# Mutating a minibinder against a Bacillales dUTPase

The target was a dUTPase from Bacillales.

Target sequence: MELSKLFEVQRVLDAEIEKKHPTEQRERITKKFVAIFVEAGELANELPEIFKFWSNKKNNYEKALVELVDVWHFTISLGLEFGYELLDFSKVVKNQETGDRAAEFNNLFYRITRFESDEDSVEYMRLVSTLYRIGEMLGFTWEQIESAYMNKNQINHARQENDY

Starting binder sequence: SELERRVAAARREFRRALGLQFIPVDEDQLAQDFPPEIRRARREMKELRRAIIDNDLAGSEALAEEIRPSLNDEQRAALENLLQLHRDYLAADQ

Structure prediction before any mutation:
């Protein structure tokens, strides 16, 4: 897994957004944490089989990929705020069997909370590791995630150029 | 802003000068304790970064006074450049 391309394209987009919508760094960080929680919830909502034991609704993996990319988007953007793009992610992912998809989603929310509270690079690495494992758990390859990320970044870039 | 980007770059240079480039680890190593001197430097850098992001000038200057005695000349120069850029940023923002 190489995150350098994601950080690179995200830096350009974030700079353009800030140019059109100037904000203080602390404000951006606070709002990006709200956004990452929202997107993590939207991801879970596309996967009702994981938690909605009272419903017959089925997982929508196509939409789940879109929402997963949105979680990655804010994870990468937050990393840039703290200068964590320079960390070495080459060995972040190891098999840590949980046996339960709901537990792994609860762990995702926990890792976002820990990183928000501590703002530490180790907590960032743990969040990245958890998010990568969720992608694997859902059956996505990194190539699928990376391709969808690049496509979403191009769409967001075009929206900024059209003066959203 | 441009000054904010320069502060961020100076912060990265100070981190590099401290030798805090992250060693490649897997998730199991993420749970391991770093050596005591690295843990201290990581904590100090985290606290300084938070003070700078929060625009807490008094806090960042106080942390710098605590950190400065343990630094070599290169590290001190990087710290002083960071602090000056942060002061410049706050002055321009006012």
């Amino acid at each position: 897994m190489e995150l350098s391309k994601l950080f690179e394209v995200q830096r350009v987009l974030d700079a353009e957004i800030e140019k059109k919508h100037p904000t203080e760094q602390r404000e951006r960080i606070t709002k990006k944490f709200v956004a990452i929680f929202v997107e993590a919830g939207e991801l879970a909502n596309e996967l009702p089989e994981i938690f909605k034991f009272w419903s017959n609704k089925k997982n929508n993996y196509e939409k789940a990929l879109v929402e997963l990319v949105d979680v990655w988007h804010f994870t990468i953007s937050l990393g840039l705020e703290f200068g964590y793009e320079l960390l070495d992610f080459s060995k972040v992912v190891k098999n840590q069997e949980t046996g339960d998809r709901a537990a792994e989603f609860n762990n995702l929310f926990y890792r976002i909370t820990r990183f928000e509270s501590d703002e530490d690079s180790v907590e960032y690495m743990r969040l990245v590791s958890t998010l990568y494992r969720i992608g694997e758990m859902l059956g996505f390859t990194w190539e699928q995630i990376e391709s969808a990320y690049m496509n979403k970044n191009q769409i967001n870039h075009a929206r900024q150029e059209n003066d959203y | 802003s441009e000054l904010e980007r320069r502060v961020a770059a100076a912060r990265r240079e100070f981190r590099r000068a401290l030798g805090l480039q992250f060693i490649p680890v897997d998730e199991d190593q993420l749970a391991q304790d770093f050596p005591p001197e690295i843990r201290r430097a990581r904590r100090e850098m985290k606290e300084l970064r938070r003070a700078i992001i929060d625009n807490d000038l008094a806090g960042s200057e106080a942390l710098a006074e605590e950190i400065r005695p343990s630094l070599n000349d290169e590290q001190r120069a990087a710290l002083e450049n960071l602090l000056q850029l942060h002061r410049d940023y706050l002055a321009a923002d006012q």

All structures and binding effects described here were computed, not measured.

## 1. R12->V

Binder R12, in helix 1, rested against target L86. The mutation R12->V improved predicted affinity, and this variant became the running best.

The binder shifted, settling V12 against target G83 and Y84, while binder R15 gained a salt bridge to target D120. A compact, nonpolar side chain probably suited this patch better than a long, charged one.

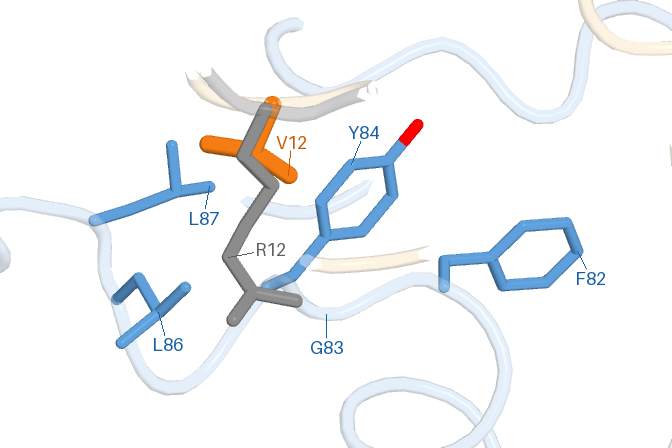
R12->V near target G83, Y84 and L86, with the old binder overlaid on the new pose, the old side chain gray, the new one orange and target residues blue. Dashes in these pictures mark polar contacts in a single prediction; the discussion ignores those that don't recur across predictions.

## 2. R50->F

Binder R50, in helix 2, hydrogen-bonded to the backbone of target S117 and lay near the like-charged target R26. The takeaway for R50->F was that predicted binding deteriorated sharply.

The variant could not be placed reliably on the target, leaving no contacts to explain the loss.

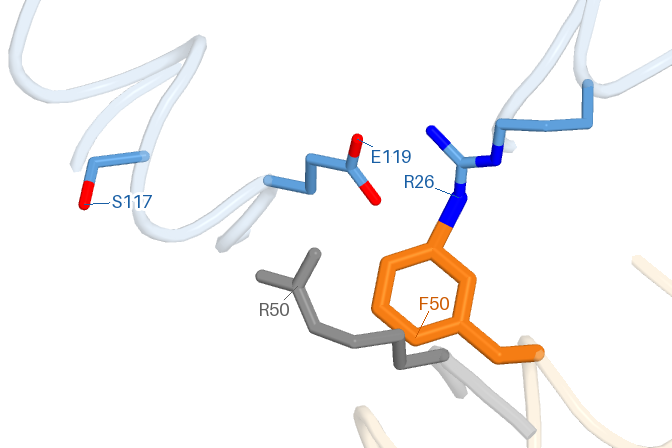
R50->F beside target R26, S117 and E119.

## 3. F22->N

Binder F22, in the loop after helix 1, only grazed target M125. Under F22->N, modelled binding was far better, and the mutation was carried forward.

N22 made no lasting target contact. Elsewhere, binder R11 regained a hydrogen bond to the backbone of target E81, and the backbone of binder D26 bonded to target R126. Replacing a little-used aromatic ring with a polar group may have helped the loop settle.

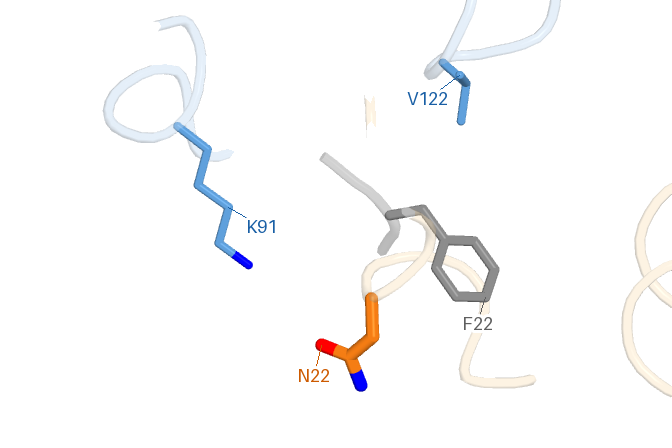
F22->N with target K91 and V122.

## 4. A8->Y

Binder A8, in helix 1, lightly brushed target E81, F82 and G83. The mutation A8->Y weakened predicted affinity and was dropped.

Y8 lay against target G83 and hydrogen-bonded to target E85, but the pose moved and binder V12 lost its own contact with G83. The ring was probably too bulky to fit without displacing the helix.

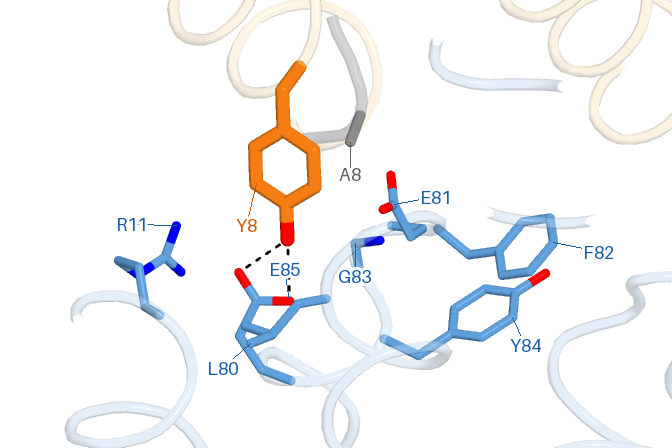
A8->Y near target E81, F82, G83 and E85.

## 5. R11->Q

Binder R11, in helix 1, donated a hydrogen bond to the backbone of target E81. The takeaway for R11->Q was that computed binding held about steady, and the running best kept R11.

Q11 bonded to the backbone of neighboring target F82 instead. This suggested that a neutral hydrogen-bond donor could serve about as well as a charged one.

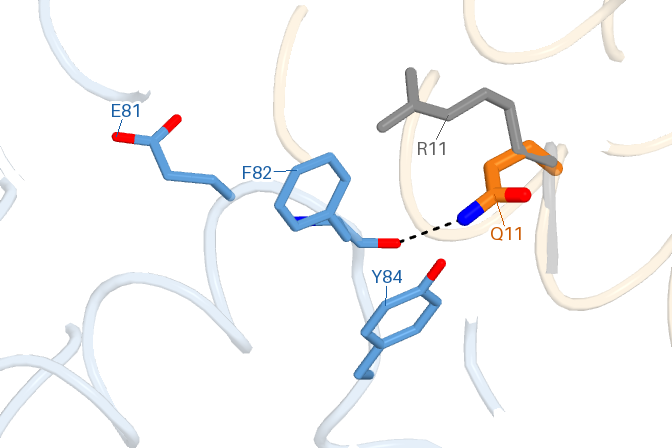
R11->Q beside target E81, F82 and Y84.

## 6. R42->V

Binder R42, in helix 2, formed a salt bridge with target D118. Under R42->V, predicted binding was worse, so arginine stayed.

V42 had no consistent contact with the target. Valine likely lacked both the reach and the positive charge to engage this acidic stretch.

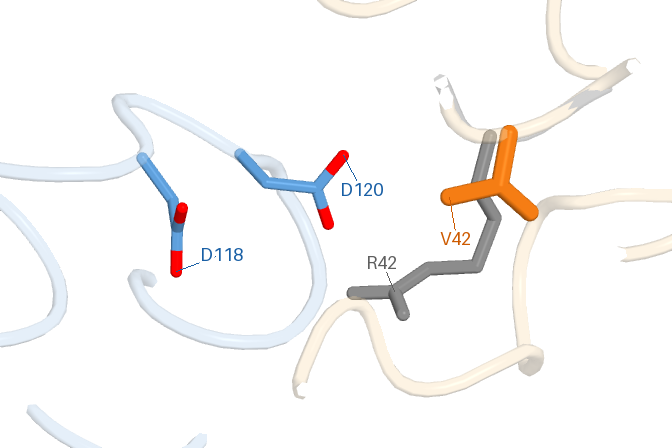
R42->V with target D118 and D120.

## 7. E27->H

Binder E27, in the loop, hydrogen-bonded to target N107 and T130, leaned on target R111 and R126, and formed a salt bridge with target R133. The mutation E27->H left predicted affinity essentially as it was and was not kept.

H27 made only a hydrogen bond from its backbone to target R126. The contacts did not explain why losing so much cost so little, though polar interactions often barely repay the cost of shedding water.

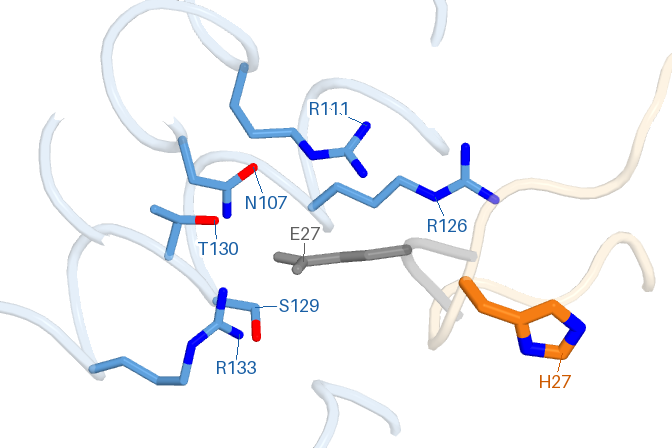
E27->H among target N107, R111, R126, T130 and R133.

## 8. A8->Q and R15->Y

In helix 1, binder A8 skimmed target E81 through G83, while binder R15 formed a salt bridge with target D120 and a hydrogen bond with target S121. For A8->Q with R15->Y, the takeaway was a steep fall in predicted binding, and neither was retained.

Q8 bonded to the backbone of target E81. Y15 still bonded to target S121 but lost the salt bridge, and binder V12 left target Y84. Crowding at position 8 would fit the A8->Y result, but neither mutation could be blamed alone.

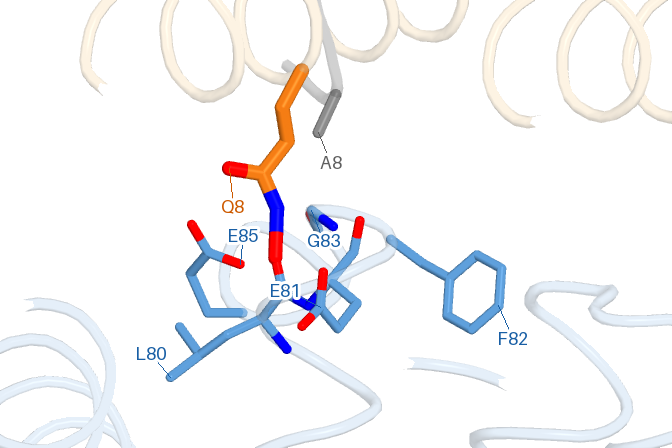
A8->Q near target E81, F82 and G83.

## 9. R50->Q

In the running best, binder R50 made only glancing contact with target R26 and S117. Under R50->Q, modelled binding was far worse, and arginine remained.

Q50 just reached target E119, and binder R11 lost its bond to the backbone of target E81. The sparse local contacts did not account for so large an effect. Both replacements at position 50 removed a positive charge, so attraction to the target's acidic D118 to D120 stretch may have mattered.

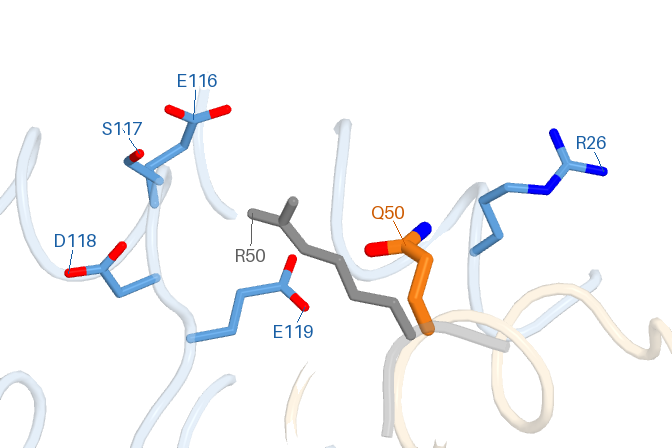
R50->Q with target R26, S117, D118 and E119.

## 10. I23->F and D54->Y

Binder I23, in the loop, sat against target V122, and binder D54, in helix 2, formed a salt bridge with target R26. Together, I23->F and D54->Y greatly weakened predicted affinity, and both were discarded.

No dependable model of the complex emerged. Extra bulk in the loop or loss of the charge pair could have been responsible, but the effects could not be separated.

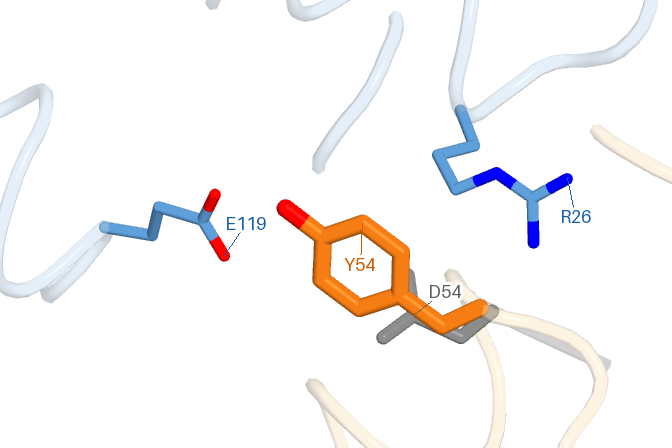
D54->Y beside target R26 and E119.

## 11. E4->K

Binder E4, in helix 1, formed a salt bridge with target R28 and touched target Q25, while lying near the acidic target E18 and E81. The takeaway for E4->K was that computed binding deteriorated severely, so E4 stayed.

K4 put a positive charge close to target R28. Turning that attraction into repulsion likely outweighed any relief from the nearby glutamates.

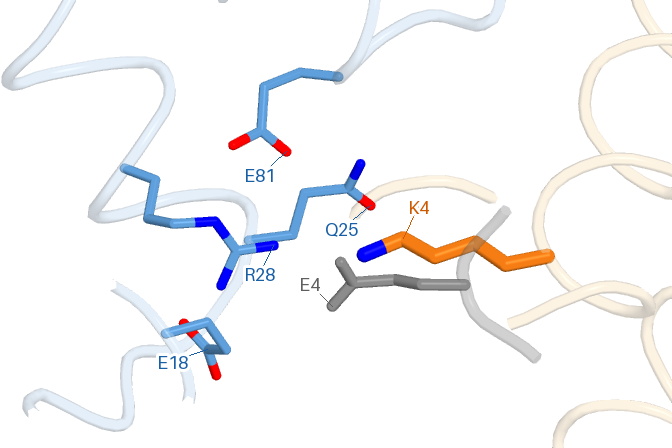
E4->K among target E18, Q25, R28 and E81.

## 12. R11->Y

Binder R11 still hydrogen-bonded to the backbone of target E81. Under R11->Y, predicted binding was worse, and the running best was unchanged.

Y11 only brushed target Y84, and the salt bridges from binder E27 to target R133 and binder R49 to target D120 disappeared. Unlike flexible arginine or glutamine, tyrosine apparently could not aim its donor group at the target backbone.

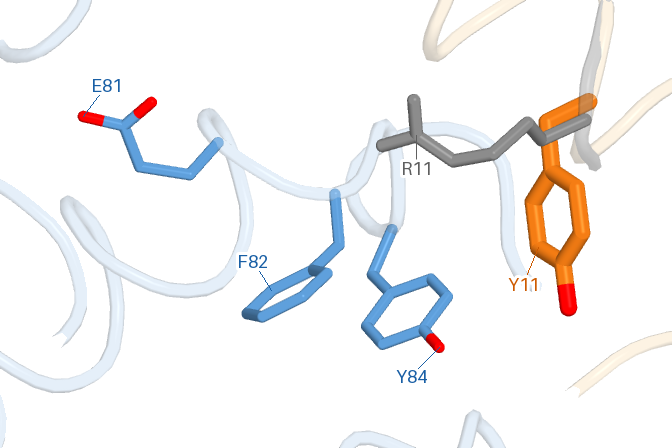
R11->Y near target E81, F82 and Y84.

## 13. K46->H

Binder K46, in helix 2, made faint contact with target S117 and D118. The mutation K46->H lowered predicted affinity and was set aside.

H46 pressed against target D118 and bonded to its backbone, but binder E27 and R49 again lost those salt bridges. Histidine is mostly neutral, so closer contact may not have made up for lysine's charge.

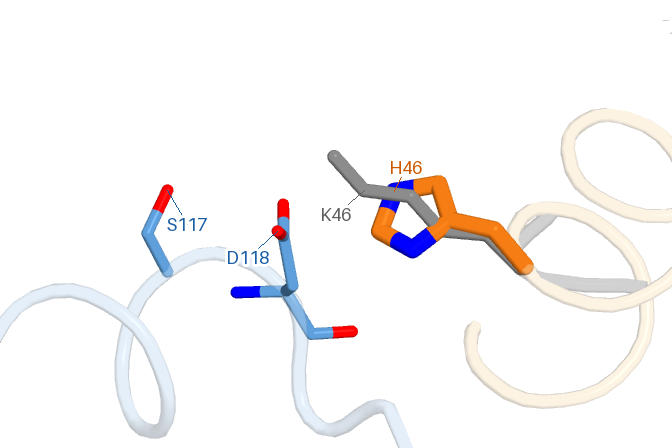
K46->H beside target S117 and D118.

## 14. R15->E and L30->E

Binder R15 engaged target D120 and S121, whereas binder L30, in the loop, had no regular target partner. For R15->E with L30->E, the takeaway was that predicted binding improved, and both entered the running best.

E15 grazed target Y84 and S121, and E30 found no stable partner. In the loop, binder Q21 gained contacts with target L87 and K91, and binder V25 came to rest against target R126. The benefit may have come from this closer fit, though neither mutation could be credited alone.

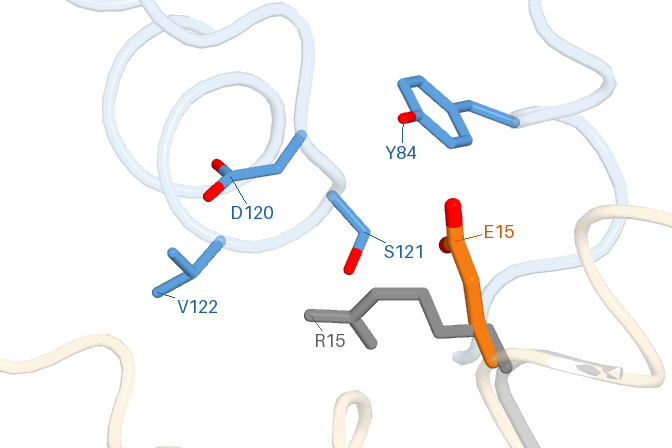
R15->E with target Y84, D120 and S121.

## 15. R49->M

Binder R49, in helix 2, lay against target F82, E119 and D120 and hydrogen-bonded to the backbones of target D118 and E119. Under R49->M, modelled binding was worse, so R49 was retained.

M49 still touched target F82 and E119 but made neither hydrogen bond. Methionine probably replaced arginine's nonpolar stem without supplying the donors at its tip.

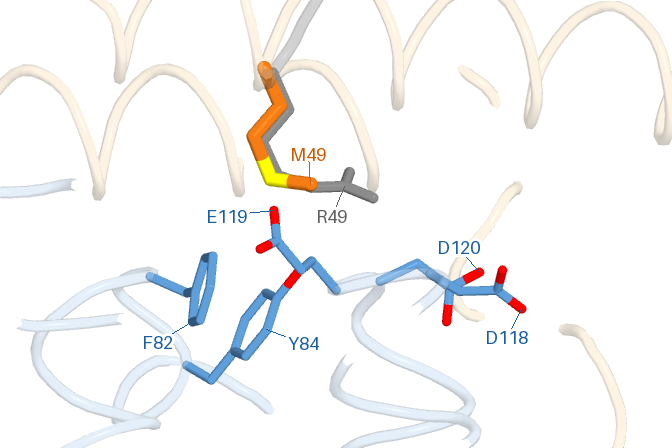
R49->M among target F82, D118, E119 and D120.

## The overall best design

Variant 14, carrying R12->V, R15->E, F22->N and L30->E, ranked highest. It was predicted to bind far better than the starting design, with a confidently modelled interface.

Final binder sequence: SELERRVAAARVEFERALGLQNIPVDEDQEAQDFPPEIRRARREMKELRRAIIDNDLAGSEALAEEIRPSLNDEQRAALENLLQLHRDYLAADQ

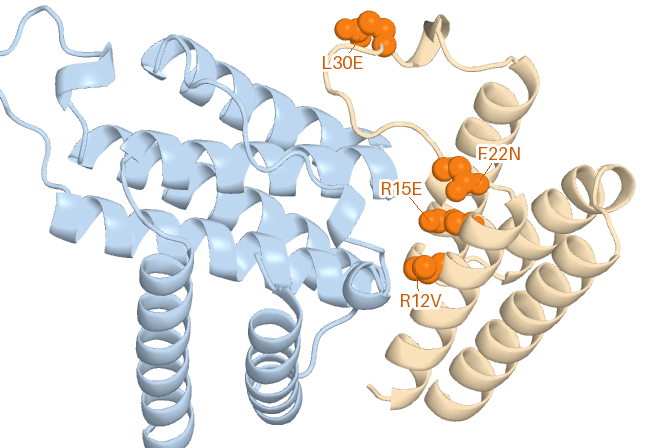
The final complex, with the target pale blue, the binder pale orange and side chains that differ from the start as orange spheres.

## What this target wants from a binder

On binder helix 1, the predictions favored an acidic residue at position 4 facing target R28, a small one at 8, and a compact nonpolar one at 12 against target G83 and Y84. Position 11 accepted either flexible donor, arginine or glutamine.

In the binder loop, they favored asparagine over phenylalanine at 22, while position 27 tolerated histidine. In the final model, binder I23 and V25 supplied nonpolar contacts with target V122 and M125, and the loop backbone bonded to target R126. Glutamates at binder positions 15 and 30 were supported only as a pair.

On helix 2, the predictions favored keeping binder R42, K46, R49 and R50, long basic side chains near the target's acidic D118 to D120 stretch. Binder I53 lay against target I29 and F82, and binder D54 paired with target R26, though neither was mutated alone.

The predictions argued against neutralizing those basic residues, reversing the charge at binder position 4, or placing a bulky ring at 8 or 11.